Shaping an antibody against a bacterial N-acetyltransferase

An arginine sits on a helix of this N-acetyltransferase from the Terrabacteria group, offering a positive charge and a long side chain to pack against. Around it lie acidic strands, a short loop and another helix, together forming the site faced by an antibody Fv.

The target sequence: MAAPEVRNDTDKQQYALVEDGEVIGFAAYEVDGDEIRFVHTEVDPAHRGGGHASILVEHALDDVRSGTLRVVPQCSYVAAWIDRHPDYQELTTR

The starting antibody: VH: QITLKESGPTLVKPTQTLTLTCTFSGFSLVSPFNYVSWIRQPPGKALEWLASIGSRGSAKYNPSLKSRLTVTKDTSKNQVVLTMTNMDPVDTATYYCARLSHSGIDYWGQGTLVTVSS VL: DIQMTQSPSSLSTSVGDRVTITCRASQDVDDSVAWYQQKPGKAPKLLIYDGSIKASGVASRFSGSGSGTDFTFTISSLQPEDVATYFCQQDFRYPLTFGQGTKLEIK

Folding the sequences together gives this model.
């Protein structure tokens, strides 16, 4: 079994979590000027084990950190995740 | 608006097979990440998950009851059917169907009390 | 199977008081815990999912916290309509399992 992978699907404006060739979750975003606004996050309930939602969000935010956009956590899951991970809070203020 | 409703018999004799139908609206099992789940609750006791079925793959069952359970779906009718064989008085409970989504079990039917008695 | 153990099993307190209910999972469930309110004769209602996220339309006085094995549900200021039984539930691994419930009453 391959480990799940996260990829930025820019055509659909979402980070997709992929396992065994299937999309099992996504974090949708909108880019507006210097902001990336995370608007909706879903993970397939059948694939909740192993922290899949956290893997998805962590990878997405790591990818954003490597660039210059400021994160707007409009999505409840991403907002709650950032609240629990202080290392990532600076993304919302830069 | 999302709704679910259980229908079927309310009285079943020991050894008989229970068949319950969940009819739902406001979402579809065509879409991924949506599941219909069956959960039961004996009077005054904890909830027990029985099974879930979604758009992809086979139904998932509680292992302690798997040999007695079958869940099927009719996506075009927005219906899911639970079949539970060899009913016993200890199976007396309120049976719920509910939606399982990314936000948990977020919509529940009103439940139907099934009494198993001679 | 992952067992969910709630504490206390029942609680009687006053309107306006802070209520805390805890739930311990028998193994690490990450943040995959939900909390439900069930009033007599009614279906459960989802309040909190993924440990801390409020479901849509849920009053601000309800909150959840925790990860791993130890989870907390809090009502910041108890209201009369909050009299109910509260259940935790893990959805980290099948079978999905529920705590035995905490019956909340007003003195």

All structures and outcomes here are computed predictions, with no experimental measurements behind them. Numbering runs sequentially along each chain, making that arginine the target's Arg48, and antibody residues are marked heavy or light. Each step starts from the best design so far.

1. What does heavy Phe33→Thr + light Phe92→Ser do? Heavy Phe33, in CDR-H1, lies across target Ile24, Gly25, Phe26, Glu42 and Asp44. Light Phe92, in CDR-L3, covers target Gly49 and Gly50 and shares a backbone hydrogen bond with Gly49. Predicted affinity decreases sharply. No reliable binding arrangement emerges, and either lost ring could be responsible.

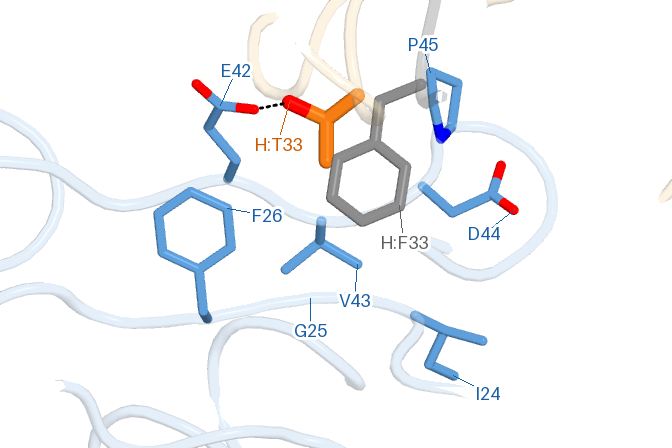
Heavy Phe33→Thr, with the old side chain gray, the new one orange and target residues, including Ile24, Phe26 and Glu42, blue. Here and below, any dashes link polar atoms that lie close in one sampled model; some don't hold up in repeat predictions, and the text doesn't count them.

2. How does heavy Gly104→Trp fare? This CDR-H3 glycine only grazes target Arg48. The modelled interaction gets much weaker, and the antibody cannot be placed with confidence. There may be no room for tryptophan, or the loop may need glycine's flexible backbone.

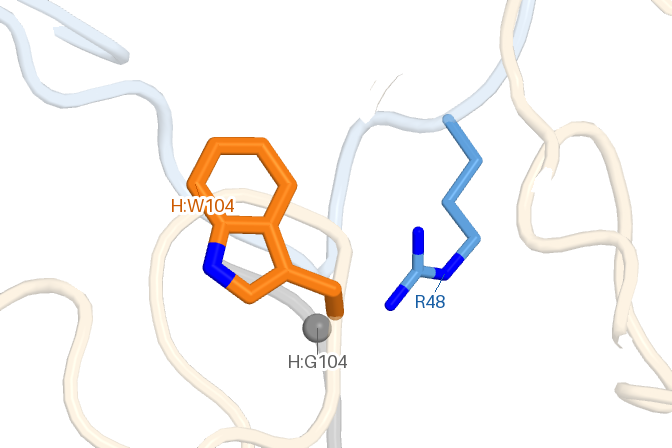
Heavy Gly104→Trp beside target Arg48.

3. What about heavy Val30→Thr? The valine, in CDR-H1, has no lasting contact with the target. Predicted affinity is essentially unchanged, so valine stays. Threonine is similar in shape and no more engaged, which probably explains the indifference.

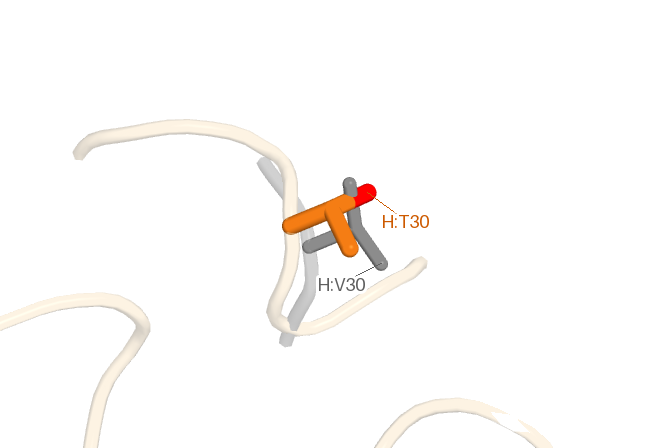
Heavy Val30→Thr, with no target residue near enough to draw.

4. What follows from light Asp91→Glu? This CDR-L3 aspartate rests against target Arg48 and forms a salt bridge with it. The modelled interaction holds about steady, and the mutation is not kept. Glutamate makes the same contacts, suggesting that either length of acid can reach.

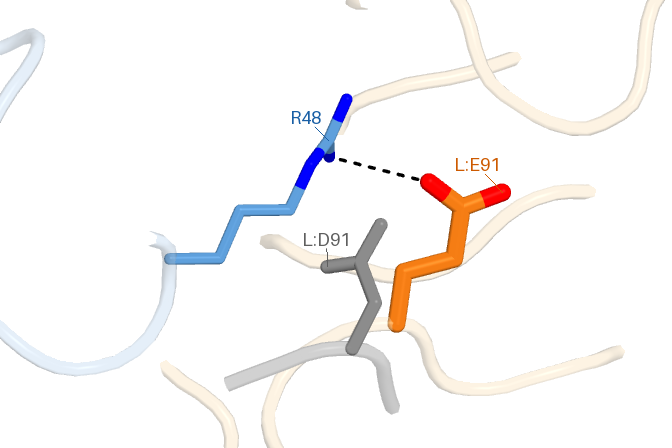
Light Asp91→Glu next to target Arg48.

5. What happens with heavy Arg56→Gln + heavy Ser101→Gly? The CDR-H2 arginine forms salt bridges with target Glu22 and Asp44, while the CDR-H3 serine brushes target Pro45 and Arg48. Predicted affinity decreases. Glycine gains a backbone hydrogen bond to Arg48, but neutral glutamine loses hold of the target. The missing charge pairs likely outweigh the new bond.

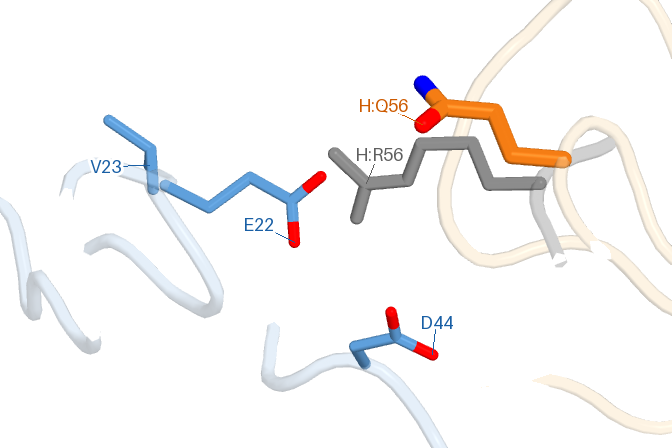
Heavy Arg56→Gln with target Glu22, Val23 and Asp44.

6. Where does heavy Gly104→Tyr + light Phe92→Asn lead? The glycine skims target Arg48, and the phenylalanine lies over target Gly49 and Gly50. The result is a far weaker modelled interaction, with no dependable structure. Step 2 makes a ring at heavy 104 the natural suspect, though this pair cannot separate the causes.

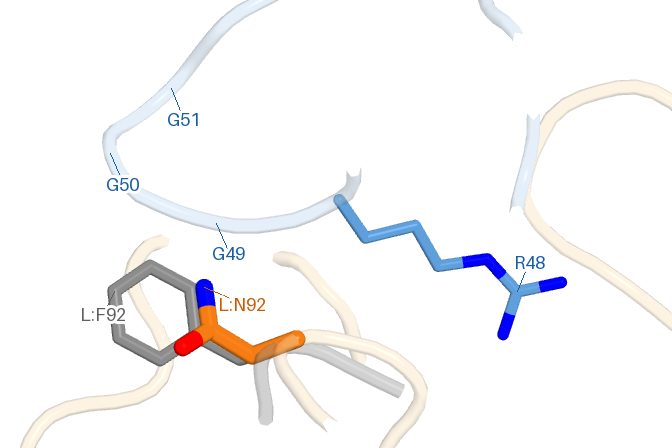
Light Phe92→Asn near target Arg48, Gly49 and Gly50.

7. What comes of light Ser32→Asp + light Phe92→Asp? The CDR-L1 serine has only glancing contact with target Arg48, while the phenylalanine covers the target glycines that follow it. Predicted affinity increases, and both mutations carry forward. Light Asp32 forms a salt bridge with Arg48, and light Asp92 gives up the packing but keeps the backbone bond to Gly49. The new bridge plausibly helps, although neither mutation is tested alone.

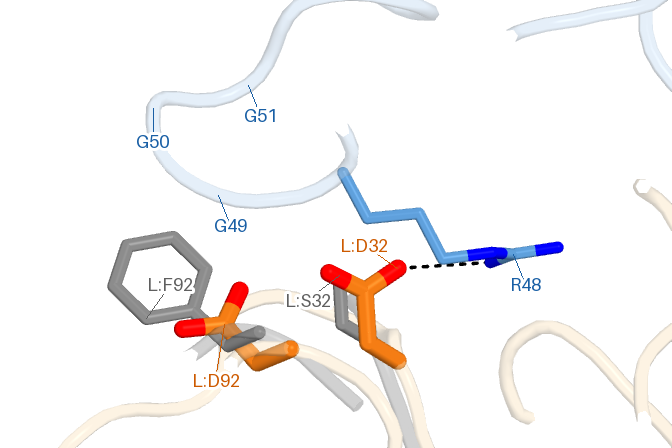
Light Ser32→Asp + light Phe92→Asp around target Arg48, Gly49 and Gly50.

8. How about light Ile53→Asp + light Asp92→Glu? The CDR-L2 isoleucine leans on target Ser76 and Tyr77, and the aspartate's backbone bonds to target Gly49. The modelled interaction gets much weaker. Light Glu92 keeps that bond and adds packing, while light Asp53 trades its packing for a hydrogen bond to Ser76. Light Asp31 also loses its salt bridge to target Arg84. Putting charge at a hydrophobic contact may be the larger cost.

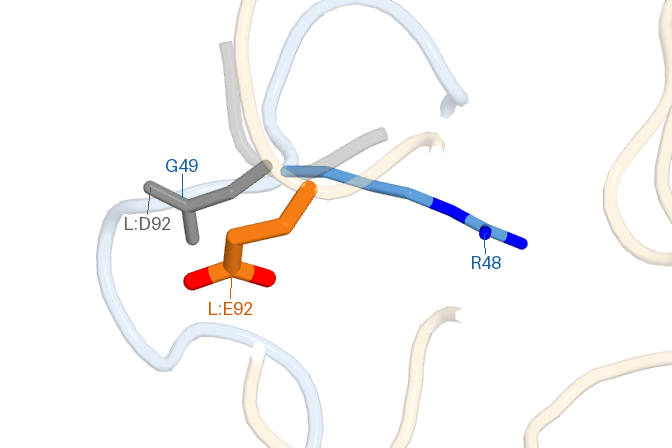
Light Asp92→Glu alongside target Arg48 and Gly49.

9. What does heavy Tyr35→Leu + heavy Ser103→Gln change? The CDR-H1 tyrosine sits against target Asp44 and Pro45, hydrogen bonding to the former, and the CDR-H3 serine grazes target Arg48. Predicted affinity decreases. Leucine touches target Pro45 and Ala46 but has no hydroxyl for Asp44, and glutamine finds no steady partner. Despite new packing elsewhere, heavy His102 and light Asp50 lose their bonds to Arg48, so the cost probably extends beyond the mutated positions.

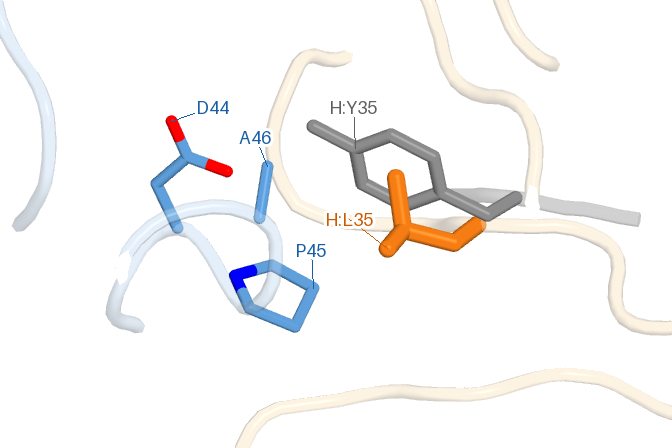
Heavy Tyr35→Leu with target Asp44, Pro45 and Ala46.

10. What is the effect of heavy Phe33→Arg + light Tyr94→Met? The phenylalanine spans the target's strands, while the CDR-L3 tyrosine just reaches target Ala46. Predicted affinity decreases steeply, leaving no trustworthy geometry. Arginine might seem suited to target Glu42 and Asp44, but it may be unable to replace the ring's packing. The methionine could also contribute.

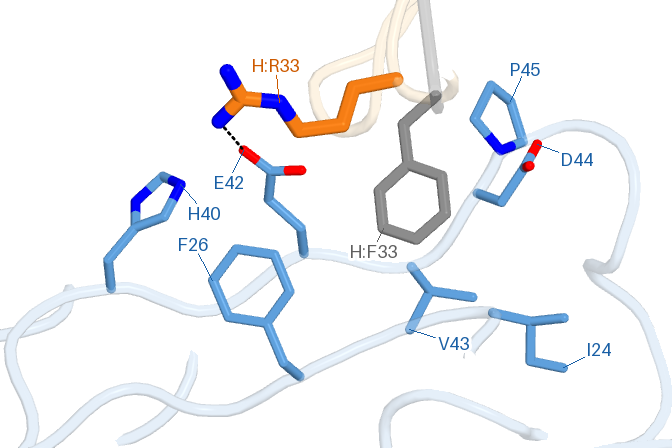
Heavy Phe33→Arg among target residues including Phe26, Glu42 and Asp44.

11. And heavy Phe33→Leu on its own? The ring contacts target Ile24 through Phe26, plus Glu42 and Asp44. The modelled interaction gets far weaker, and the antibody's placement becomes uncertain. This isolates the position: hydrophobicity alone appears insufficient, and a need for a broad, flat ring would also fit steps 1 and 10.

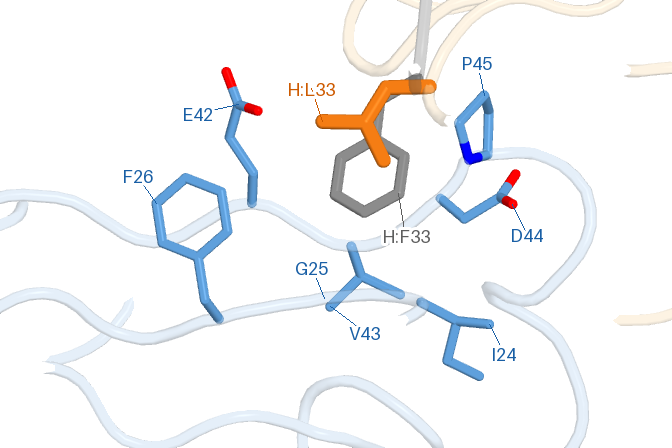
Heavy Phe33→Leu facing target Ile24, Gly25, Phe26 and Glu42.

12. How does heavy Ser103→Trp + light Ile53→Val turn out? The serine lightly touches target Arg48, and the isoleucine rests on target Ser76 and Tyr77. Predicted affinity decreases. Tryptophan reaches target His40, but the shorter valine leaves Tyr77 and only brushes Ser76. As in step 8, lost packing on this helix is a likely cause.

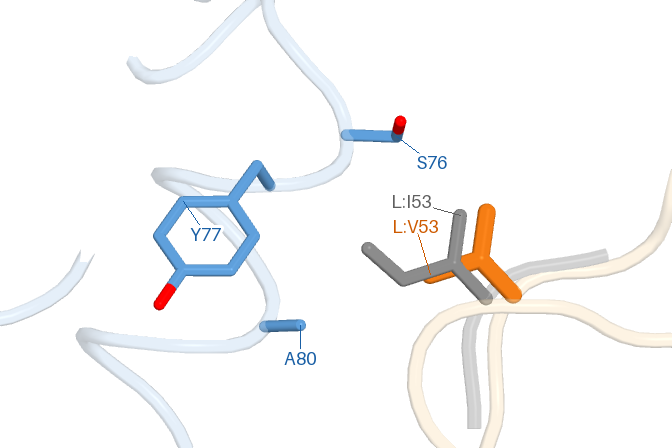
Light Ile53→Val beside target Ser76, Tyr77 and Ala80.

13. What happens with heavy His102→Phe? This CDR-H3 histidine lies against target Glu42 and makes a backbone hydrogen bond to target Arg48. The modelled interaction gets stronger, making this the best design so far. Phenylalanine keeps the bond and nestles among target Thr41, Glu42, Val43, Arg48, Ala53 and Tyr77, while the light chain gains contacts with target Arg48 and Arg84. A larger, less polar ring seems to fill this pocket better.

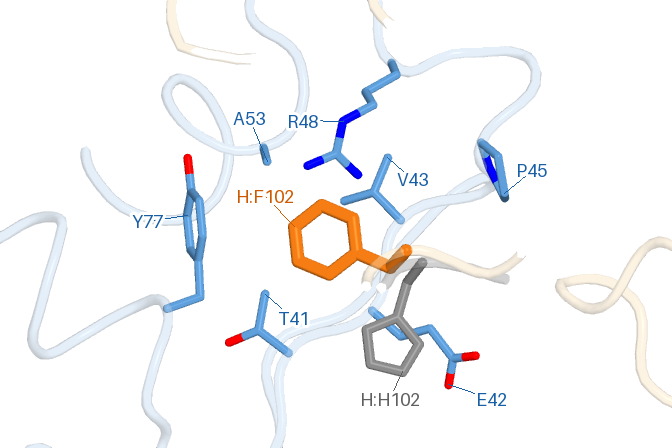
Heavy His102→Phe amid target Thr41, Val43, Arg48, Ala53 and Tyr77.

14. What does light Asp31→Tyr do? The CDR-L1 aspartate touches target Arg84 and forms a salt bridge with it. Predicted affinity increases, and the mutation is kept. Tyrosine lies against Arg84 without the bridge, and heavy Phe33 gains contact with target Val43. An aromatic face may suit this arginine better than an acid, which is costly to strip of water.

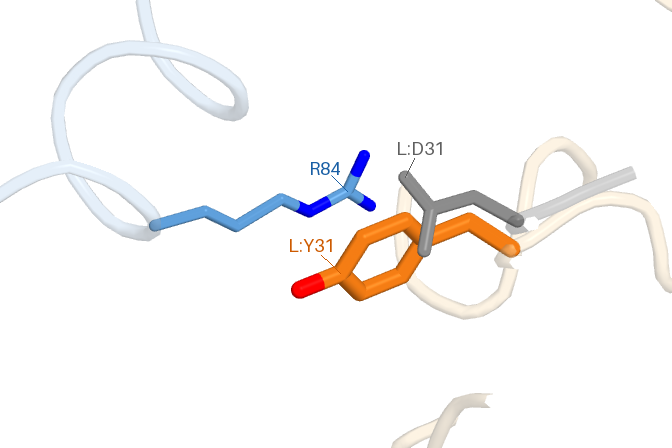
Light Asp31→Tyr next to target Arg84.

15. Where does heavy Phe102→Leu take the design? The ring now touches target Thr41, Val43, Arg48, Ala53 and Tyr77. The modelled interaction gets weaker. Leucine retains only Thr41 and Val43, and the backbone bond to Arg48 disappears. Together with histidine's showing, this suggests that the pocket rewards both size and nonpolar character.

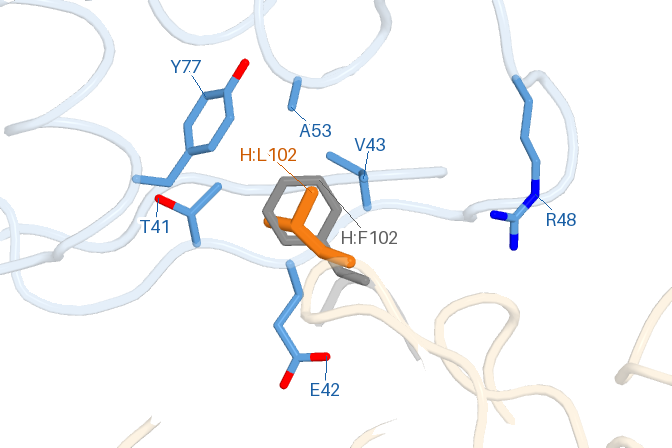
Heavy Phe102→Leu with target Thr41, Val43, Arg48, Ala53 and Tyr77.

16. What comes of light Tyr31→Glu? The tyrosine rests against target Arg84. Predicted affinity decreases, so tyrosine stays. Glutamate still touches Arg84 but forms no salt bridge, and heavy Phe33 loses target Val43. With both acids trailing tyrosine, ring packing appears more useful here than charge.

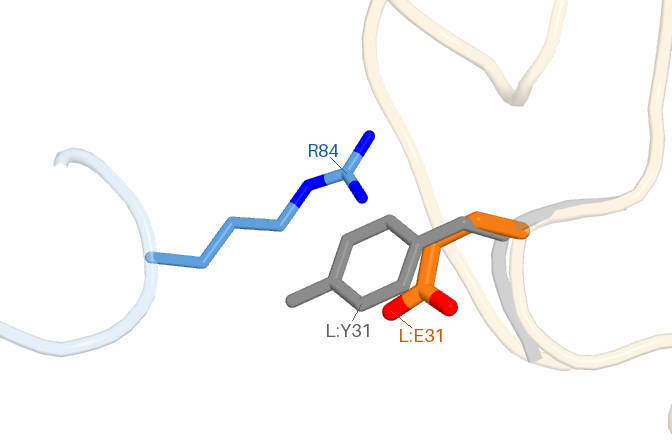
Light Tyr31→Glu beside target Arg84.

The best design overall comes from step 14 and carries heavy His102→Phe + light Asp31→Tyr + light Ser32→Asp + light Phe92→Asp. Its modelled interaction is much stronger than the starting antibody's, and its interface is predicted with confidence.

Its sequence: VH: QITLKESGPTLVKPTQTLTLTCTFSGFSLVSPFNYVSWIRQPPGKALEWLASIGSRGSAKYNPSLKSRLTVTKDTSKNQVVLTMTNMDPVDTATYYCARLSFSGIDYWGQGTLVTVSS VL: DIQMTQSPSSLSTSVGDRVTITCRASQDVDYDVAWYQQKPGKAPKLLIYDGSIKASGVASRFSGSGSGTDFTFTISSLQPEDVATYFCQQDDRYPLTFGQGTKLEIK

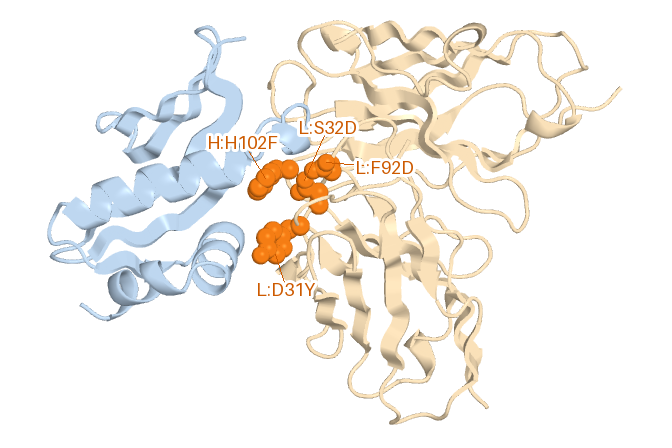
The whole final complex, with the target pale blue, the antibody pale orange and side chains that differ from the start as orange spheres.

For this target, the predictions favor aromatic rings at three positions: heavy Phe33 across the strands, heavy Phe102 in the pocket between target Val43, Ala53 and Tyr77, and light Tyr31 against target Arg84. They also favor acids around target Arg48. Aspartate and glutamate serve about equally at light 91, while light Asp32 and Asp92 are supported only as a pair.

On evidence from paired mutations, the predictions favor keeping heavy Arg56 for target Glu22 and Asp44, heavy Tyr35 for its hydrogen bond to Asp44, and hydrophobic light Ile53 against target Ser76 and Tyr77. They argue against a bulky ring at heavy 104, against leucine in place of heavy Phe33 or Phe102, and against assuming that every target arginine is best met by an acid.